# Mutating a minibinder against a bacterial transposase

Target, a bacterial transposase (possibly a single domain of it): MTDLGILQEIIEDEFLDIVKNILKPSEEKLRVVLNDKSFIDIRLSQKVKNRFDFHWERRHINGTIFRYDNFPDIRFKHLKSFPEHFHYQKDNKVIEAKFRKSPKQGFKDFMNFVRSYLKKEK

Starting minibinder: NRRYTLAEAVAAARRIVEGQVGDPQRADDLIEDFTRFMAAYFAVKDTRGDGLISIANHRELMGIIRAALEAYLSQ

Backbone model:
């Protein structure tokens, strides 16, 4: 249902204020380069139903990452959001995801988080 | 002391998936997804930086994979 083309349209319609470039390294991955030279890797699997991974890469800037994904990792079954979970600043710091669960709505929520986070760093 | 590469973990995951999934295309799709997950797991657990994880970490990883497969097959 949701595909990378729909997510790219959302970026172009609503998030160009923080975006420097959009790349498509493969059929299953978009790379969104942000104005601060960080990037967001977007993976959305049509092969595994509703499997998504939204990864904000900042290690080259400040040593951090943020990732919203729904791999059903049993280590996180205690989170109310399971299978969805949020890696906050570090890959091994996993918290309850407060984003909507659908790939489309969850992607918008994640992008809004990114925009707000960048604003607060000023 | 036995330690494991990502390729060895992927091979083990493939055996798990193929033991339960008869459709080769579906098996390949699941293994591709699991491989990306396992690469991220190694990035956290490869504390020596030499591409290897301990037997304890490998056992944990295979348990995670088995549980994830069960979740996908019950959908």

All structures and binding outcomes here were computed, and none was measured in an experiment.

## The target's Asp53, Phe71 and their surroundings

Trial 1 made A40Q in helix 2, where the binder's Ala40 only grazed the target's Asp91. The mutation was likely a large improvement in predicted binding and became the template, the design that later trials built on. Gln40 hydrogen-bonded to Asp53 on a target strand, presumably because its amide could reach a carboxylate that a methyl group could neither reach nor satisfy.

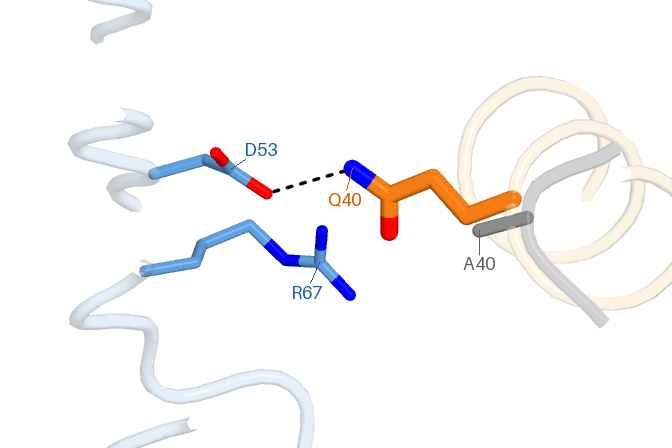
A40Q beside the target's Asp53 and Arg67, with the old side chain in gray, the new one in orange and target residues in blue. In every panel, a dashed line is a polar contact in that particular model; some don't hold up in repeat predictions, and the text doesn't count them.

Trial 2 tried A68V in helix 3, where the binder's Ala68 sat against the target's Phe71. This raised a flag for a possible large loss of predicted affinity. Val68 touched both Phe71 and Pro72 of the target, but the binder's Ala71 lost its contact with Pro72. The extra bulk may have wedged the helix away from a closely fitting spot.

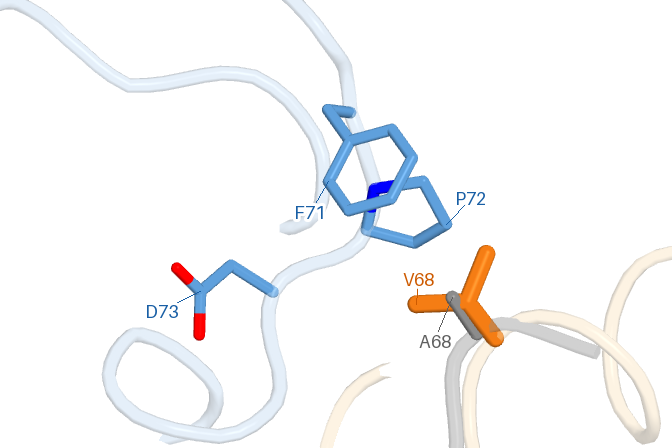
A68V with the target's Phe71, Pro72 and Asp73.

Trial 3 made I64K, replacing a helix 3 isoleucine that lay against the target's Asp73 and Arg75. The lysine form performed far worse than the template in the prediction, and no reliable complex emerged. Lysine could in principle pair with Asp73, but it probably gave up compact packing while bringing a positive charge near Arg75.

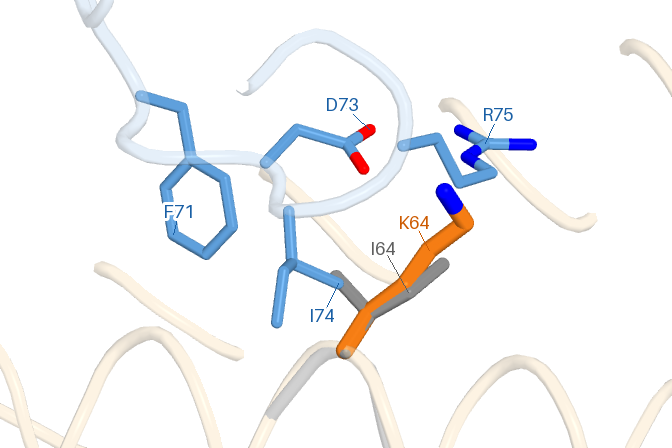
I64K, superposed on the earlier design's pose, with the target's Phe71, Asp73, Ile74 and Arg75.

Trial 4 tested Q40I at the binder glutamine that bonded to the target's Asp53. By the prediction, it was likely a major setback. The binder could not be placed with confidence. Isoleucine's branched hydrocarbon cannot donate a hydrogen bond, so it plausibly made a poor neighbour for that carboxylate.

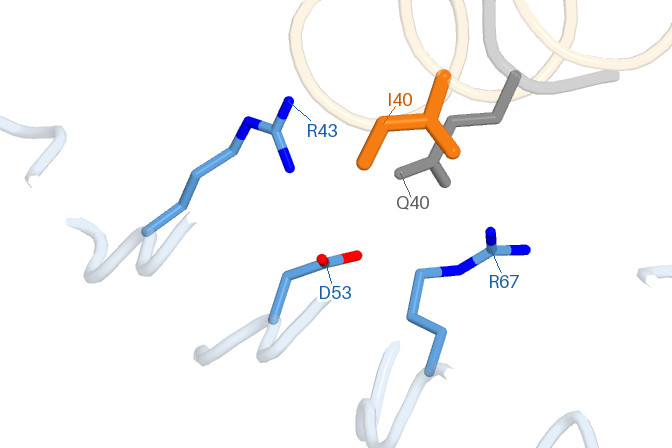
Q40I with the target's Arg43, Asp53 and Arg67.

Trial 5 made Y72M in helix 3, where the binder's Tyr72 rested on the target's Val48 and Pro72. It was flagged for a possible steep drop in computed affinity. With no trustworthy binding mode to inspect, one can only guess that methionine, lacking both a ring and a strongly polar tip, had too little to offer here.

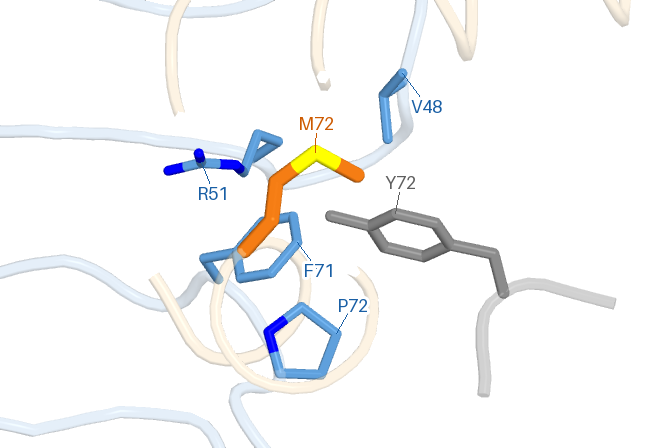
Y72M, overlaid on the earlier design's pose, with the target's Val48, Arg51, Phe71 and Pro72.

Trial 6 combined F37M/Q40F/A71L. In the template, the binder's Phe37 touched the target's Phe71 and Asp73, Gln40 bonded to Asp53, and Ala71 met Pro72. This form was predicted to perform worse than the template. Met37 kept only Phe71, Phe40 leaned on Arg67, and Leu71 reached the target's Phe82 as well as Pro72. Losing the Asp53 hydrogen bond was a reasonable suspect, although the mutations could not be separated.

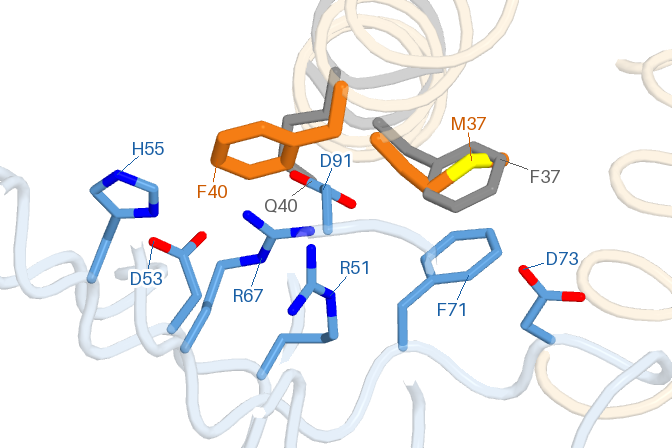
Q40F and F37M with the target's Arg51, Asp53, Arg67, Phe71 and Asp73 among the surrounding residues.

## The target's loops around Pro72 and Asp91

Trial 7 brought R36N/G63R/A71Y. The binder's Arg36 had formed a salt bridge with the target's Glu28 while lying against the like-charged Arg43. Gly63 had no consistent partner, and Ala71 touched the target's Pro72. The set was likely an improvement in predicted binding, and it became the template.

Asn36 stayed against Arg43 without the repulsion, though also without the salt bridge, and Arg63 just brushed the target's Ile74. Tyr71 spread across the target's Pro72, Phe82 and Pro83. Aromatic rings pack well on proline and phenylalanine, so the tyrosine may have helped, but so may the removal of the charge conflict.

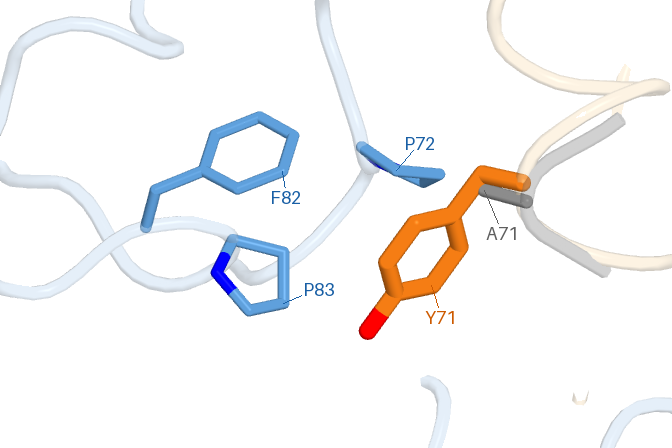
A71Y with the target's Pro72, Phe82 and Pro83.

Trial 8 made F34Y, adding a hydroxyl to a helix 2 ring that contacted the target's Phe71. The flag here was a possible no-op for predicted affinity, and the template was kept. Tyr34 held the same contact. Elsewhere, the binder's Leu30 and Arg63 settled onto the target's Val48 and Ile74, while its Tyr72 left Pro72. The hydroxyl seemed to be tolerated without adding anything.

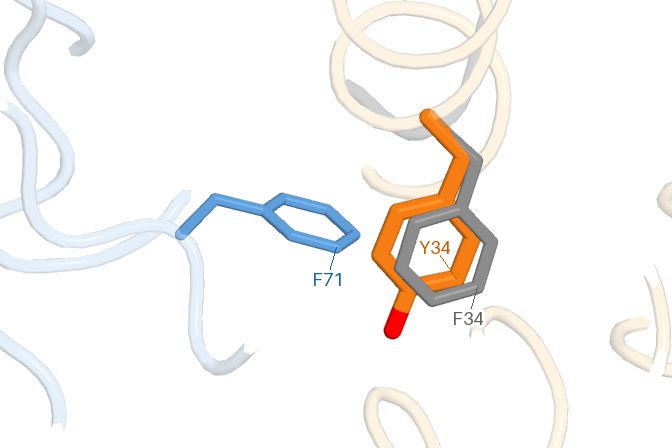
F34Y with the target's Phe71.

Trial 9 tried Y41F/E60P/Y72H. The binder's Tyr41 lay against the target's Arg75, Glu60 formed a salt bridge with that same arginine, and Tyr72 covered Val48 and Pro72. This form performed far worse than the template in the modelling and gave no dependable complex. Proline removed the acid and could have disturbed helix 3, though the smaller ring at 72 or the missing hydroxyl at 41 might also have mattered.

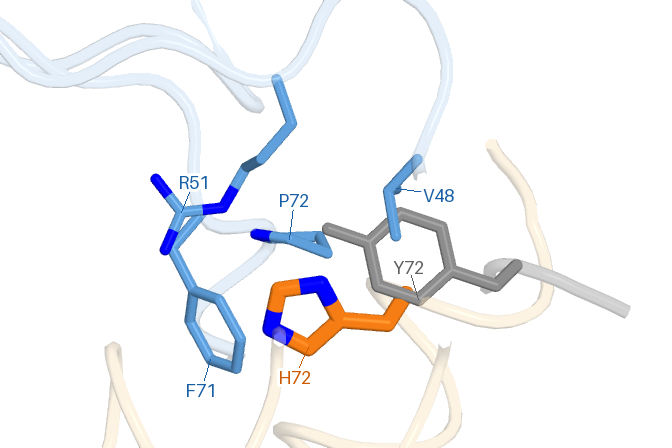
Y72H, placed on the earlier design's pose, with the target's Val48, Arg51, Phe71 and Pro72.

Trial 10 made A39S/V44F/Y72E. The binder's Ala39 had no lasting contact, Val44 touched the target's Asp91, and Tyr72 still lay on Val48 and Pro72. The combination was likely an improvement in computed binding and was carried forward as the template.

Ser39 remained uninvolved. Phe44, in helix 2, extended across the target's His55, Arg59, Ile65 and Asp91, and Glu72 exchanged the tyrosine's packing for a salt bridge with the target's Arg51. The binder's Asp33 also gained a salt bridge to Arg43, and its Gln40 a hydrogen bond to Arg67. Both the broader ring and the added charge pairing offered plausible explanations, and neither was tested alone.

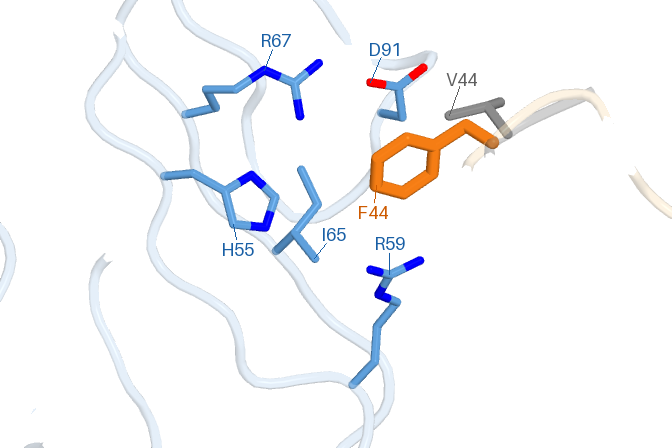
V44F with the target's His55, Arg59, Ile65, Arg67 and Asp91.

## The charged contacts of helix 2

Trial 11 tested E32D. The binder's Glu32 formed a salt bridge with the target's Lys47 but also sat near the like-charged Glu28. The shorter acid performed on a par with the template in the prediction and was not kept. Asp32 still touched Lys47 and remained near Glu28, but the salt bridge was gone, suggesting that this pairing contributed little.

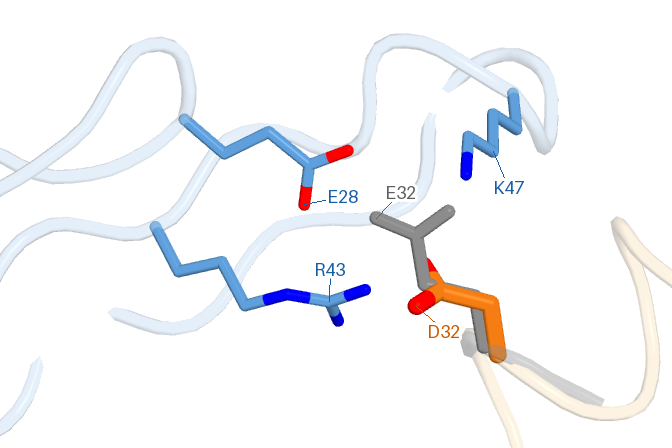
E32D with the target's Glu28, Arg43 and Lys47.

Trial 12 combined E32Q/I64Q/A68V, changing the binder residues that met the target's Lys47, its Asp73 and Arg75, and its Phe71, respectively. It drew a flag for a possible large loss of predicted affinity.

Gln32 and Gln64 made only glancing contact with the target, while Val68 again touched Phe71 and Pro72. The binder's Asp33 picked up Phe71, but Gln40 lost Arg67, Phe44 lost His55, and Lys45 moved away from the like-charged Arg75. Those scattered changes suggested a shifted binder. A68V had been damaging alone and could have been sufficient here.

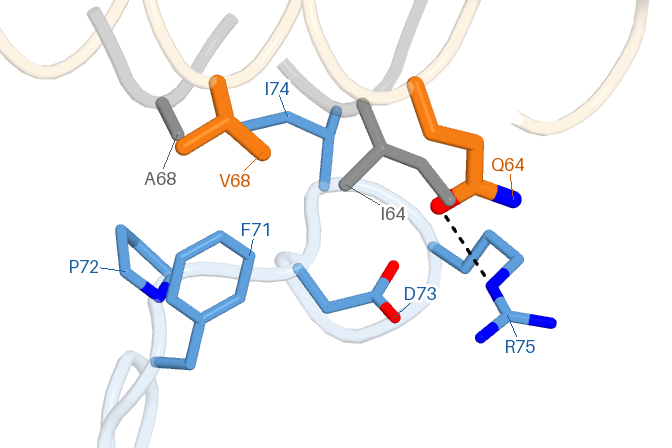
A68V and I64Q with the target's Phe71, Pro72, Asp73, Ile74 and Arg75.

Trial 13 made F34L/Q40R/E72Y. The binder's Phe34 touched the target's Phe71, Gln40 bonded to Asp53 and Arg67, and Glu72 paired with Arg51. The set was likely a wash for predicted binding, so the template stood.

Leu34 kept the Phe71 contact. Arg40 formed a salt bridge with Asp53 and touched His55, but pressed its charge close to Arg67. Tyr72 returned to the target's Val48 and Pro72 and hydrogen-bonded to Arg51, while the binder's Asp33 lost its bridge to Arg43. Gains and losses may have cancelled, with Asp53 and Arg51 each still having a polar partner.

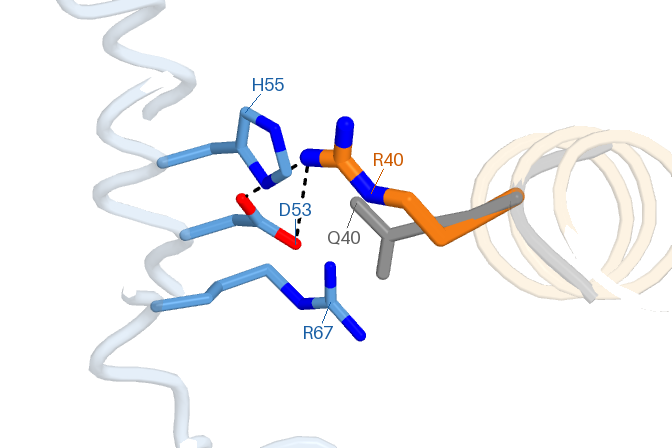
Q40R with the target's Asp53, His55 and Arg67.

Trial 14 tried F37W/Y71F/E72R. The binder's Phe37 lay on the target's Phe71 and Asp73, Tyr71 covered Pro72, Phe82 and Pro83, and Glu72 paired with Arg51. This form was computed to perform far worse than the template, with no credible placement on the target. Reversing the charge opposite Arg51 was an obvious suspect, and tryptophan may have been too large, but neither was isolated from the loss of the tyrosine hydroxyl.

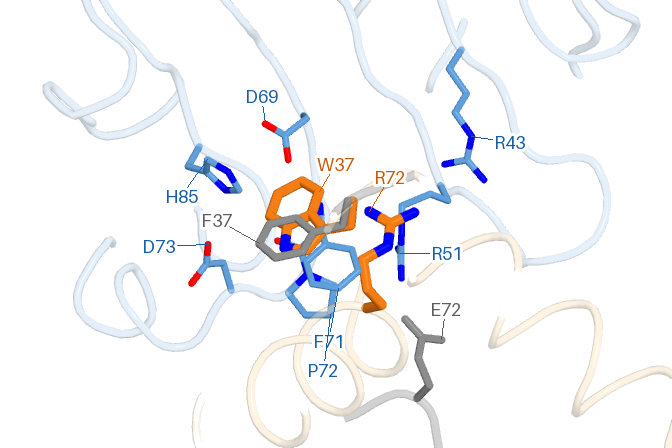
F37W and E72R, superposed on the earlier design's pose, with target residues including Arg51, Phe71, Pro72 and Asp73.

Trial 15 made N36P/K45R/R63L. The binder's Asn36 touched the target's Arg43, Lys45 sat near the like-charged Arg75, and Arg63 skimmed Ile74. The flag was a possible no-op for computed affinity, and the mutations were dropped.

Pro36 still met Arg43, Arg45 retained the charge conflict, and Leu63 found no regular partner. The target's Lys47 switched its salt bridge from the binder's Glu32 to Asp29, and the binder's Asp33 lost its bridge to Arg43. Proline usually strains a helix, and the contacts did not explain why it was tolerated.

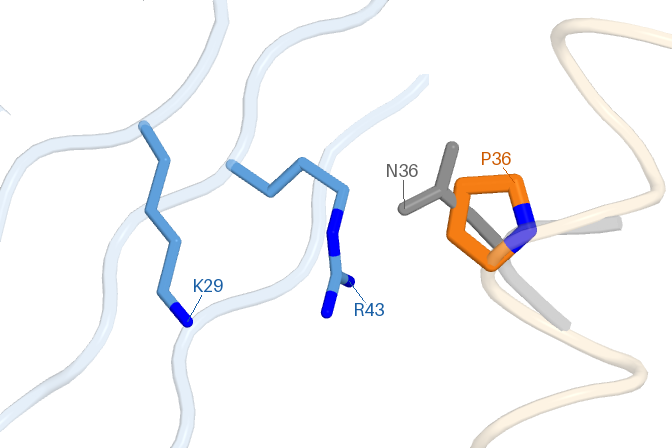
N36P with the target's Lys29 and Arg43.

## The packing surfaces of helices 2 and 3

Trial 16 tested F37N on the binder ring that touched the target's Phe71 and Asp73. It was likely a wash in predicted binding and was not adopted. Asn37 kept Phe71 and lost Asp73. Apparently this position did not need an aromatic ring, perhaps because the binder's Phe34 and Ala68 also covered Phe71.

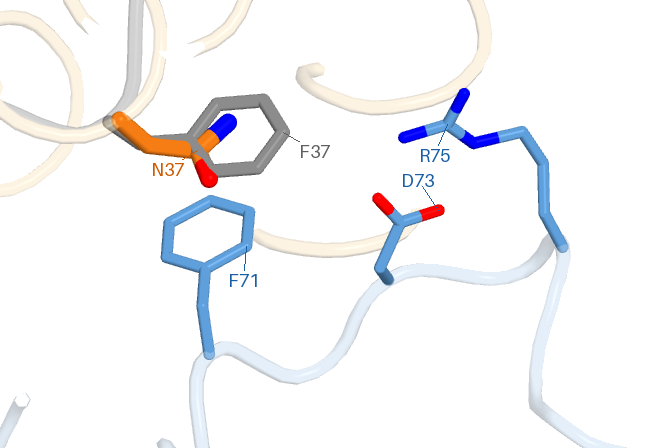
F37N with the target's Phe71, Asp73 and Arg75.

Trial 17 combined F34I/I64Q/Y71M. The binder's Phe34 contacted the target's Phe71, Ile64 lay on Asp73 and Arg75, and Tyr71 spanned Pro72, Phe82 and Pro83. This form performed far worse than the template in the prediction. Ile34 and Gln64 hardly reached their partners, Met71 lost Pro83, and the binder's Glu60 lost its salt bridge to Arg75. Packing loosened at every mutated site, so the damage may have been shared.

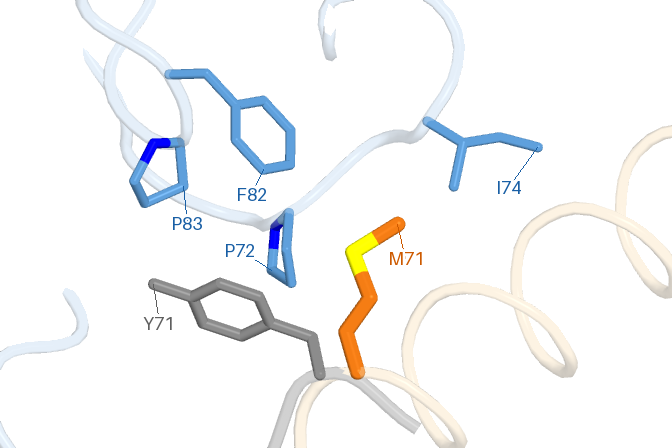
Y71M with the target's Pro72, Ile74, Phe82 and Pro83.

Trial 18 made L30V/F37M/F44R. The binder's Leu30 grazed the target's Val48, Phe37 touched Phe71 and Asp73, and Phe44 covered His55, Arg59, Ile65 and Asp91. It was flagged for a possible large fall in predicted affinity.

Val30 remained marginal and Met37 kept only Phe71. Arg44 formed a salt bridge with Asp91 but abandoned the rest of that patch, and the binder's Gln40 lost its bond to Arg67. Since position 37 had tolerated asparagine, the likeliest reading was that a salt bridge could not replace the broad packing of Phe44.

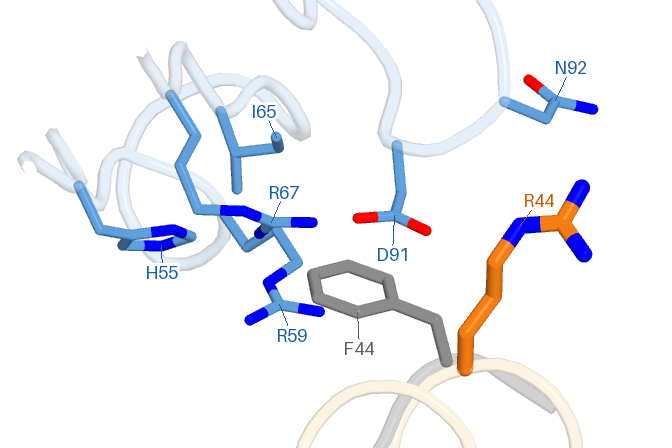
F44R with the target's His55, Arg59, Ile65, Arg67, Asp91 and Asn92.

Trial 19 tried I64Q/A67M/Y71D, all in helix 3. The binder's Ile64 touched the target's Asp73 and Arg75, Ala67 sat against Ile74, and Tyr71 lay over Pro72, Phe82 and Pro83. The set was likely a major setback for predicted binding, and no convincing complex was found. Aspartate would have put a charge on a nonpolar patch, glutamine had packed poorly at 64 before, and methionine may have crowded Ile74. Any of these could have contributed.

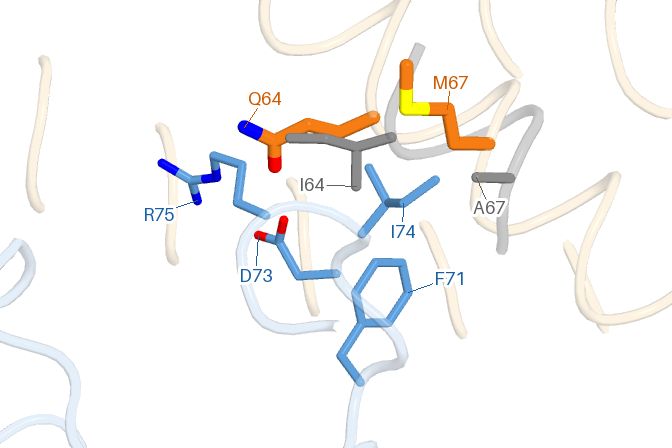
I64Q and A67M, overlaid on the earlier design's pose, with the target's Phe71, Asp73, Ile74 and Arg75.

## What this target wants from a binder

The best design was the template from trial 10, which carried R36N/A39S/A40Q/V44F/G63R/A71Y/Y72E. It had a confidently modelled interface and was predicted to bind far better than the starting minibinder.

Final sequence: NRRYTLAEAVAAARRIVEGQVGDPQRADDLIEDFTNFMSQYFAFKDTRGDGLISIANHRELMRIIRAALEYELSQ

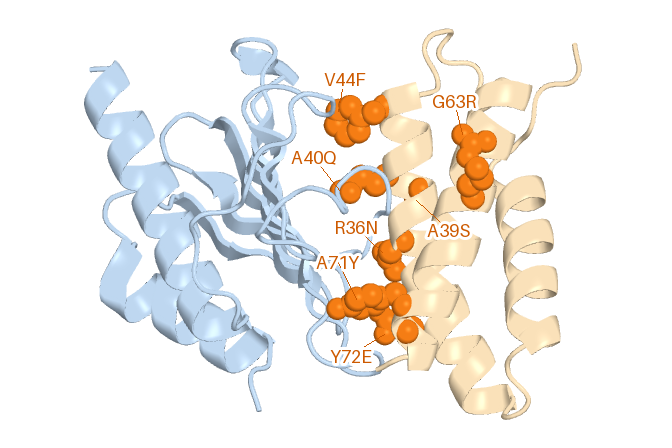
The final complex, with the target in pale blue, the binder in pale orange and side chains that differ from the start as orange spheres.

On helix 2, the predictions favored a long hydrogen-bond donor at binder position 40, facing the target's Asp53. Glutamine gave the only gain traceable to a single mutation, and it could also bond to Arg67. At 44, they favored a broad ring over the target's His55, Arg59, Ile65 and Asp91. The binder's Asp33 paired with the target's Arg43 and Arg51, though it was never varied.

On helix 3, they favored compact, nonpolar Ile64 against the target's Asp73 and Arg75, small Ala68 against Phe71, and Tyr71 over Pro72, Phe82 and Pro83. Position 72 suited glutamate or tyrosine, either of which could engage the target's Arg51. The preferences for Phe44, Tyr71 and Glu72 came from combined mutations and were less certain. Binder positions 32, 34 and 37 each tolerated a single substitution without a predicted gain.

The predictions argued most directly against isoleucine at 40, lysine at 64, valine at 68 and methionine at 72. More tentatively, they disfavored arginine at 44 or 72, proline at 60, glutamine at 64 and aspartate at 71.